# Substitutions in a helical minibinder against CheW

The binder covers a largely hydrophobic surface of the chemotaxis protein CheW from Clostridiaceae, formed by β-strands and neighbouring loops, with acidic side chains around its rim. The binder itself is a 70-residue helical miniprotein.

Target sequence: MNANVENNKQYVIFKLEDEFYGVPITFVETIEKVTEITRVPNSPHYVKGVINLRGEVVPVIDLRRRFQFQDKELTEESRIIVLALEDINVGFLVEGSSEVLTIEPDDIDKTTNFVNSFDDDYISGIGKVKDRMIIIVNIYKILGIEAN

Starting binder sequence: SNEEGVARFFAMILPERRLLEDVEEFDLEEIRKNEEKKAKGKGKEGDEAEAKIQFLAKVLSIVRMAIAQN

The two are predicted to dock like this:
């Protein structure tokens, strides 16, 4: 068990459109291979649907659509990163996720810059780890809800 | 509970209530009824359909709660 300050510096890394993104590991419940996703009619287009995760209903956000990328076929590398928030679990559908990196707070630039074609509200910072750029996402902004 | 949290999530992100009142576009109940027909079969297919019925009942309940919160 690692219950010390190192968890505050660890990020689950995922891939979209040849870029690397990160979410704090403390939010991550599990990372699943893509299973059948049930559509919820009239939901926003970036909501892919819901999945049955061990009997629980988990909404799944299509991050490609949320970030206004074109639709792309799922592959065997596609993953659902299940996040545990205060009173729900929610999944991010991503193109791949196989890494955890430590990013020191001093290596995260929180000055807003446009690094892609989507709304910068979804980005909380840019982390640099050696020669890699990691786009740190704002989970609550992506979901369109407020933090509790 | 998970169901209450998910309902709150959908209530926050669903489009205007007027769009959700279009019953033709929101018919998880029909999907559930079709699975009930399959569940009357026996064996593995029936067991899988029964599990899906229970899941879809939760989804329908969640959506109903979300609509009622608006």
């Amino acid at each position: 068990m690692n219950a010390n300050v190192e968890n505050n510096k660890q990020y689950v890394i995922f891939k979209l459109e040849d870029e690397f993104y990160g979410v704090p590991i403390t939010f991550v419940e599990t990372i699943e291979k893509v299973t059948e996703i049930t559509r919820v009619p009239n939901s926003p287009h970036y909501v892919k649907g819901v999945i049955n995760l061990r009997g629980e209903v988990v909404p799944v956000i299509d991050l490609r659509r949320r970030f206004q990328f074109q639709d792309k076929e799922l592959t065997e590398e596609s993953r659902i990163i299940v996040l545990a928030l205060e009173d729900i679990n929610v999944g991010f559908l991503v193109e791949g996720s196989s890494e955890v990196l430590t990013i020191e707070p001093d290596d995260i630039d929180k000055t807003t810059n446009f690094v892609n074609s989507f709304d910068d509200d979804y980005i909380s910072g840019i982390g640099k780890v050696k020669d890699r750029m990691i786009i740190i996402v704002n989970i609550y902004k992506i979901l369109g809800i407020e933090a509790n | 509970s998970n169901e209450e949290g998910v309902a709150r999530f959908f209530a926050m992100i669903l489009p205007e209530r007027r769009l959700l009142e279009d019953v033709e576009e929101f018919d998880l109940e029909e999907i559930r009824k079709n699975e009930e027909k399959k569940a009357k079969g026996k064996g593995k297919e029936g067991d899988e359909a029964e599990a899906k019925i229970q899941f879809l009942a939760k989804v329908l309940s969640i959506v109903r709660m979300a609509i009622a919160q608006n």

In the starting design, binder helix 1 sets Phe9 against target Pro59, Ile88, Leu143 and Ile145, and Phe10 against target Val40, Val47, Val50 and Pro59. Helix 2 rests Phe26 on target Pro41, while helix 3 lays Phe55 across target Val50, Ile51, Asn52 and Val57. Binder Arg8 and Lys52 form salt bridges with target Asp87 and Glu36, respectively.

All structures and binding changes described here are computational predictions, not experimental observations. Every substitution is in the binder, and each mutant is compared with its parent, the best design up to that point.

## Leu19→Asp

Leu19→Asp is predicted to be neutral, and the parent is retained. Leu19, in helix 2, only grazes target Asn42, and the aspartate has no stable contact with the target. The leucine probably contributes too little to be missed.

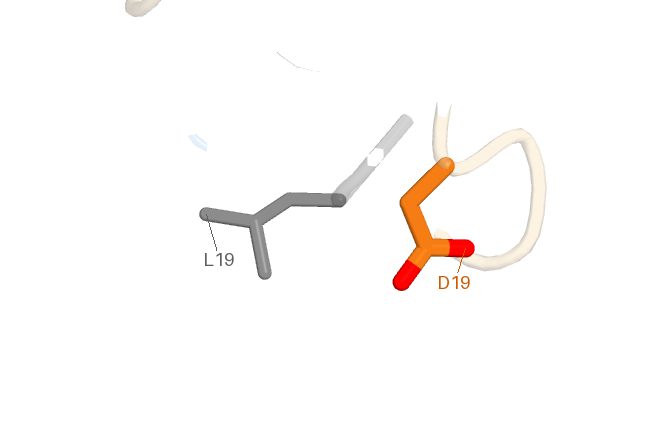
Leu19→Asp, with the parent overlaid on the mutant's pose, the old side chain in gray and the new one in orange; target residues, blue in close-ups, are too distant to appear here. In every panel, a dashed line is a polar contact in that particular model; the text follows the consensus of the predictions, so the two can differ.

## Phe9→Ser

The Phe9→Ser mutant ranks far worse and is discarded. The parent's ring lies among target Pro59, Ile88, Leu143 and Ile145, whereas the mutant cannot be placed reliably on the target, so its contacts are unknown. A small polar side chain presumably leaves this hydrophobic patch uncovered.

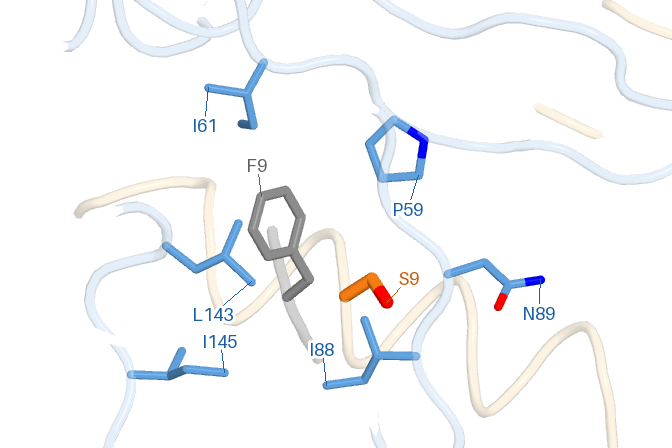
Phe9→Ser, shown with target Pro59, Ile61, Ile88, Asn89, Leu143 and Ile145.

## Glu3→Asp + Leu14→Phe

Glu3→Asp + Leu14→Phe outperforms the starting design in silico and becomes the parent. In the loop after helix 1, Leu14 touches target Ser43, and the larger phenylalanine also reaches target Val40. In helix 1, Glu3 has no lasting contact, while Asp3 lies near target Glu56, a pairing of like charges that would ordinarily be unfavorable.

Elsewhere, binder Asn2 gains a hydrogen bond to the backbone of target Asn89, Phe9 meets target Ile61, and Lys58 forms a salt bridge with target Glu56. Packing is lost between binder Asn2 and target Glu56, and between binder Phe10 and target Val40 and Val47. The improvement may reflect this wider adjustment, and it cannot be assigned to either substitution alone.

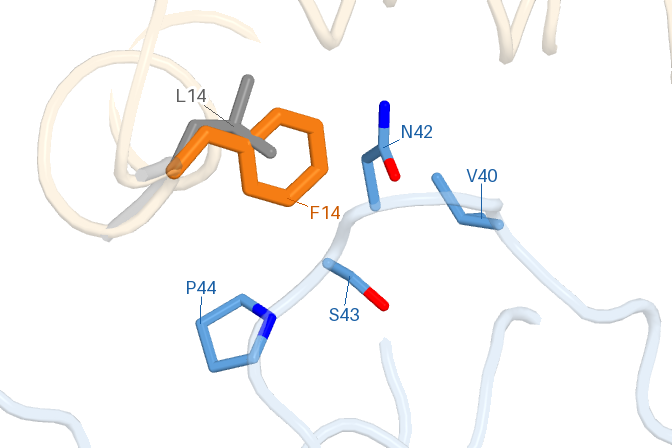
Leu14→Phe beside target Val40, Asn42, Ser43 and Pro44.

## Met12→Leu

By the score, Met12→Leu is about equal to the parent, so methionine stays. Met12, in helix 1, lies against target Ile145, which the shorter, branched leucine only brushes. Close packing at this spot appears to matter little.

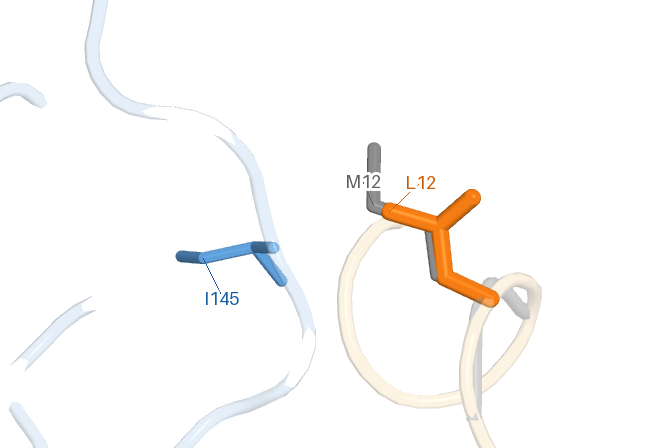
Met12→Leu next to target Ile145.

## Glu25→Arg

Glu25→Arg ranks far better and is carried forward in the new parent. Neither side chain at this helix 2 position contacts the target consistently, so direct contacts do not explain the result. Other binder residues do shift: Met12 gains target Gly144, Ile13 gains target Val47, and Asp22 forms a hydrogen bond with target Asn42, while Phe9 loses target Leu143 and Ile145.

One possible cause is long-range electrostatics. The target has more acidic than basic residues, and exchanging a negative charge for a positive one may make the binder more complementary to it. An effect on the binder's own conformation is also possible.

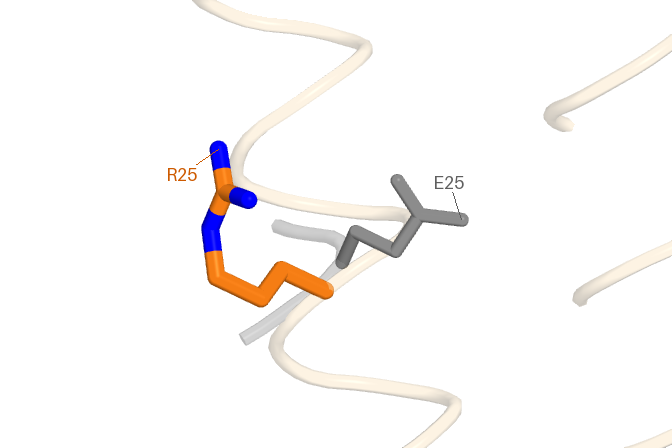
Glu25→Arg, with no target residue near enough to be drawn.

## Val23→Asp

Val23→Asp is predicted to be strongly deleterious and is dropped. Val23, in helix 2, sits against target Val40 and Pro41, and aspartate holds neither contact. Binder Met12, Ile13 and Leu19 also lose target Gly144, Val47 and Asn42, respectively. Renewed packing of Phe9 with target Leu143 and Ile145, and of Phe10 with target Pro59, does not compensate. A carboxylate is costly to remove from water and probably cannot settle on this nonpolar part of the target loop.

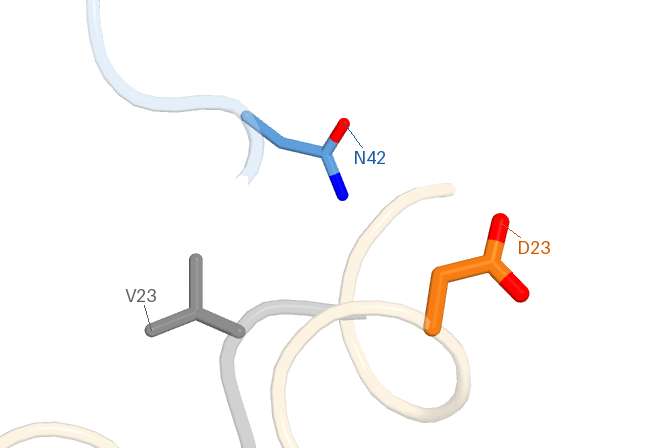
Val23→Asp with target Asn42, the parent being overlaid on the mutant's pose.

## Arg8→Leu + Leu19→Ala

The Arg8→Leu + Leu19→Ala mutant ranks about level with the parent and is not adopted. Leucine at position 8 of helix 1 gives up the salt bridge to target Asp87. Alanine barely reaches target Asn42, against which Leu19 packs in this parent, and binder Phe10 loses target Val50. These contacts seem dispensable, perhaps because a salt bridge at the rim competes with water and yields little net gain.

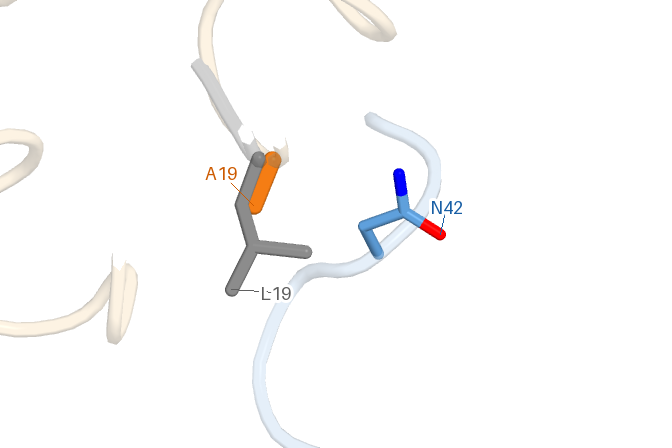
Leu19→Ala near target Asn42.

## Arg8→Lys + Phe9→Trp

In silico, Arg8→Lys + Phe9→Trp performs much like the parent, which remains in place. Lysine keeps the positive charge but not the salt bridge to target Asp87. Tryptophan preserves the contacts of Phe9 with target Pro59, Ile61 and Ile88, adds target Val47 and Leu143, and hydrogen-bonds to the Leu143 backbone. Binder Leu19 gains a backbone hydrogen bond to target Asn42, but Phe10 and Ile13 lose target Val50 and Val47, respectively. The patch appears to accept a larger ring, although the losses may offset the extra contacts.

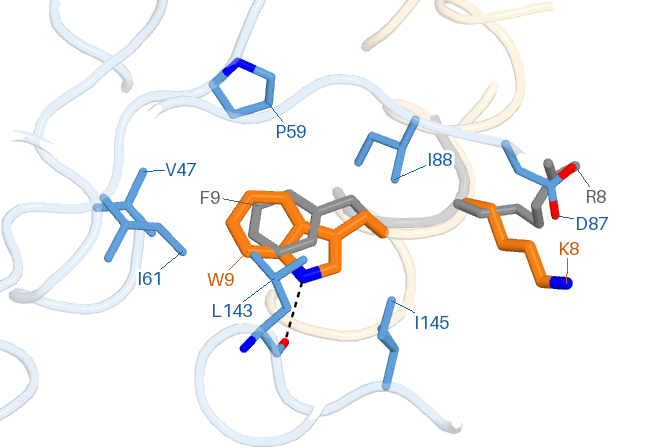
Arg8→Lys + Phe9→Trp among target Val47, Pro59, Ile61, Asp87, Ile88, Leu143 and Ile145.

## Met12→Phe

Met12→Phe is predicted to make no appreciable difference and is not kept. Phenylalanine covers target Gly144 and Ile145, just as methionine does. Together with the leucine mutant, this suggests that position 12 accepts hydrophobic side chains of varied shape.

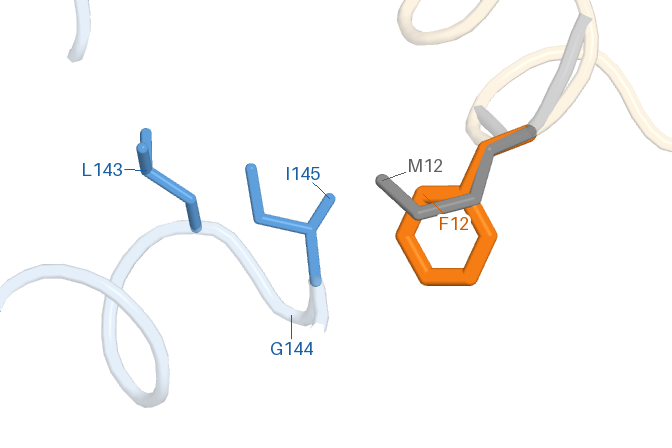
Met12→Phe beside target Leu143, Gly144 and Ile145.

## Phe14→Leu + Glu16→Asn

With Phe14→Leu + Glu16→Asn, the design ranks about the same, and the parent stands. Phe14 contacts target Val40, Asn42 and Ser43, of which leucine keeps only Asn42. Binder Phe10 picks up target Val40, possibly making up for the smaller side chain. Loop position 16 has no stable target contact before or after. Since the original leucine returns without evident cost here, the earlier improvement cannot safely be attributed to Phe14 alone.

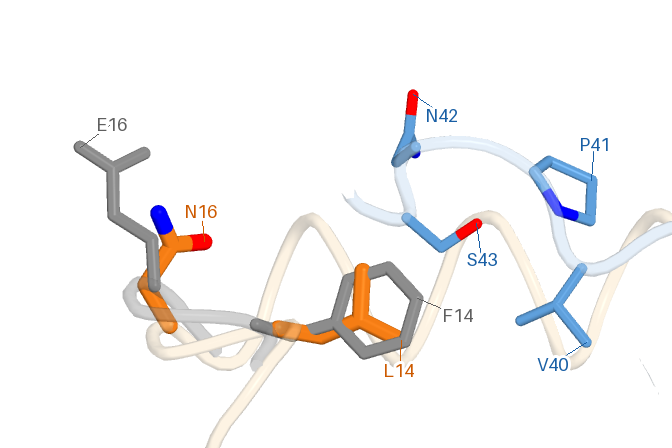
Phe14→Leu + Glu16→Asn with target Val40, Pro41, Asn42 and Ser43.

## Phe9→Gln + Leu19→Phe

Phe9→Gln + Leu19→Phe underperforms by a wide margin in silico and is rejected. Of target Pro59, Ile61 and Ile88, all covered by Phe9, glutamine retains only Ile88. Phe19 rests on target Asn42 as leucine does. The two substitutions are not separated, but the serine result and the tolerance of position 19 so far make the loss of the ring at position 9 the likelier cause.

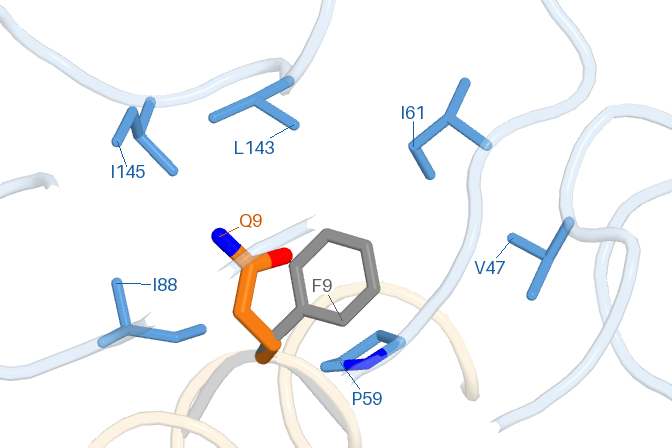
Phe9→Gln with target Val47, Pro59, Ile61, Ile88, Leu143 and Ile145.

## Arg8→Tyr

The prediction for Arg8→Tyr is neutral, and arginine is retained. The salt bridge to target Asp87 disappears and tyrosine finds no lasting partner, while binder Phe9 gains target Val47. This single substitution supports the inference that the bridge adds little to predicted binding.

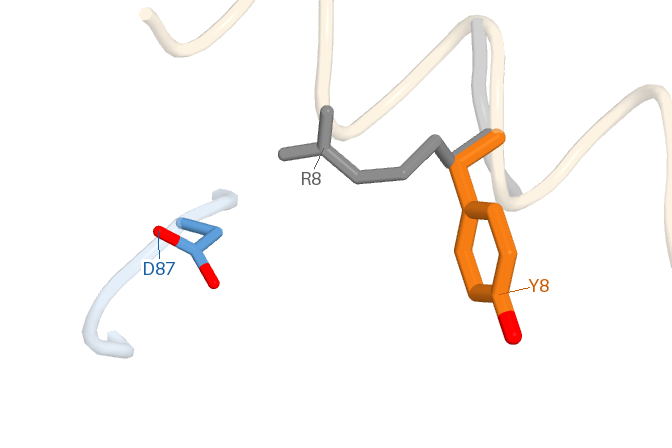
Arg8→Tyr near target Asp87.

## Phe14→Lys + Phe55→Met

The Phe14→Lys + Phe55→Met mutant is far inferior by the score and is set aside. Lys14 stays against target Asn42 and hydrogen-bonds to target Ser43, but it lacks the ring's contact with target Val40. In helix 3, Met55 touches the same target residues as Phe55: Thr38, Val50, Ile51, Asn52 and Val57. Binder Lys52 loses a hydrogen bond to target Thr38, and Phe9 gains target Val47.

A charge at position 14 may be poorly accommodated near the nonpolar part of the target loop. Equally, a flexible methionine may fill its site less well than a flat ring, despite having the same neighbours. Either substitution, or both, could be responsible.

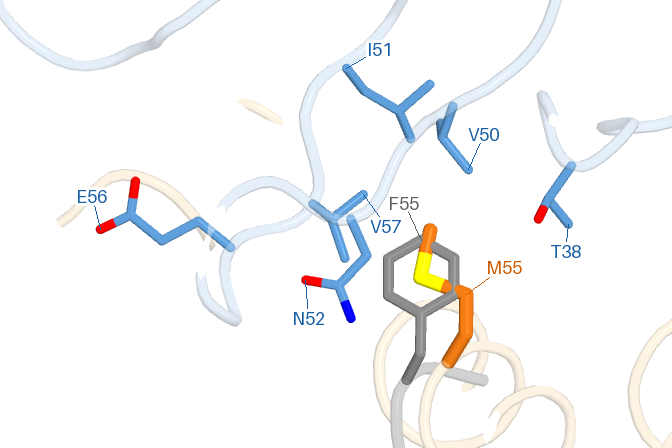
Phe55→Met with target Thr38, Val50, Ile51, Asn52, Glu56 and Val57.

## Phe9→Tyr

Phe9→Tyr is comparable to the parent by the score and does not replace it. Tyrosine keeps target Ile61 and Ile88, and trades target Pro59 for Leu143 and Ile145. As in the tryptophan mutant, binder Phe10 and Ile13 lose target Val50 and Val47. A polar group seems acceptable at position 9 when it comes with an aromatic ring, which serine and glutamine lack.

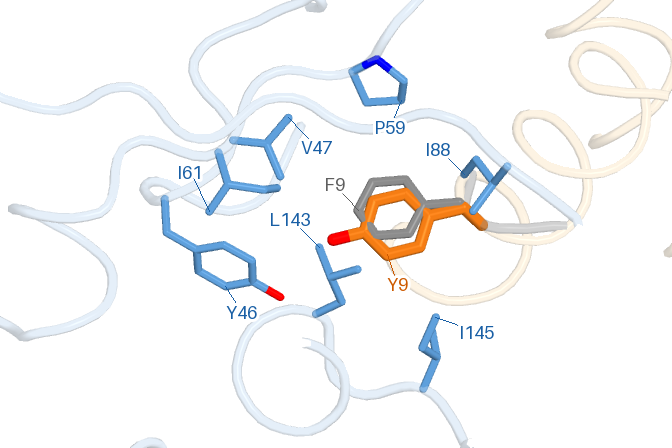
Phe9→Tyr among target Tyr46, Val47, Pro59, Ile61, Ile88, Leu143 and Ile145.

## Val23→Met + Phe55→Asn

Val23→Met + Phe55→Asn ranks worse and is not carried forward. Met23 maintains valine's contacts with target Val40 and Pro41. Asn55 touches and hydrogen-bonds to target Asn52, but no longer covers target Thr38, Val50, Ile51 or Val57. Binder Leu19 and Asp22 lose their contacts with target Asn42, and Lys52 its hydrogen bond to target Thr38. The new hydrogen bond probably cannot replace broad nonpolar packing, although the longer Met23 may also disturb the fit of helix 2.

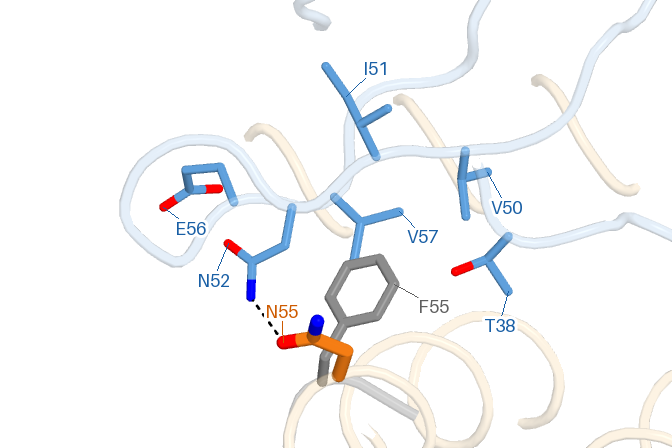
Phe55→Asn with target Thr38, Val50, Ile51, Asn52, Glu56 and Val57.

## Leu19→Asp in the current parent

Made in the current parent, Leu19→Asp is predicted to be neutral and is not adopted. Leucine now packs against target Asn42, whereas aspartate only skims it. The contrast with Val23→Asp suggests that the cost of an acid on helix 2 depends on what it faces: a polar asparagine here, valine and proline there.

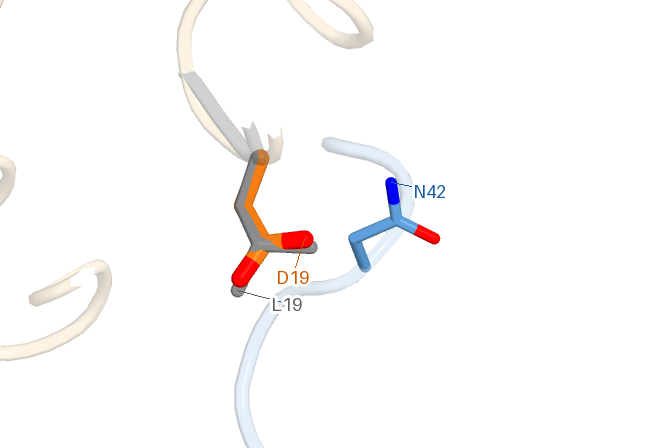
Leu19→Asp beside target Asn42.

## Final design: Glu3→Asp + Leu14→Phe + Glu25→Arg

The best design carries Glu3→Asp + Leu14→Phe + Glu25→Arg. It ranks far better than the starting design, and its interface is predicted with confidence.

Final binder sequence: SNDEGVARFFAMIFPERRLLEDVERFDLEEIRKNEEKKAKGKGKEGDEAEAKIQFLAKVLSIVRMAIAQN

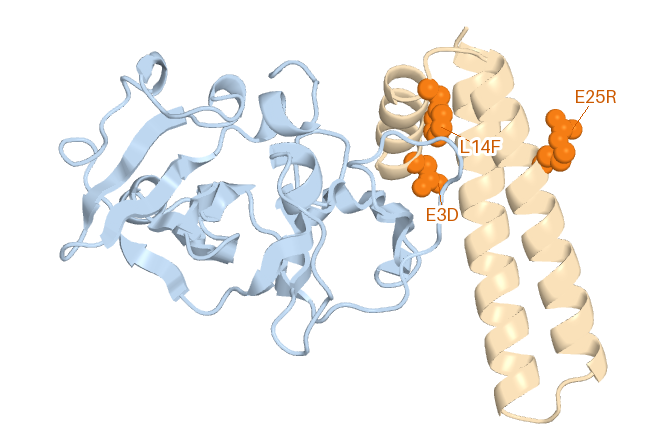
The final complex, with the target in pale blue, the binder in pale orange, and the substituted side chains Asp3, Phe14 and Arg25 as orange spheres.

The predictions favor a binder that covers the nonpolar patches of CheW with nonpolar side chains. The clearest preferences are an aromatic ring at binder position 9, over target Pro59, Ile61 and Ile88, and a hydrophobic residue such as valine at position 23, against target Val40 and Pro41. Phenylalanine at position 55, across the target strands, and phenylalanine or leucine at position 14 also appear favored, although that evidence comes only from double mutants. At position 25, arginine is strongly preferred to glutamate despite making no stable contact.

Binder positions 8, 12 and 19 are more permissive, and an added hydrogen bond or a larger ring does not necessarily improve predicted binding. The predictions argue against small or flexible polar residues at position 9 and an acid at position 23 or 25. With less certainty, they also disfavor lysine at position 14 and removal of the ring at position 55.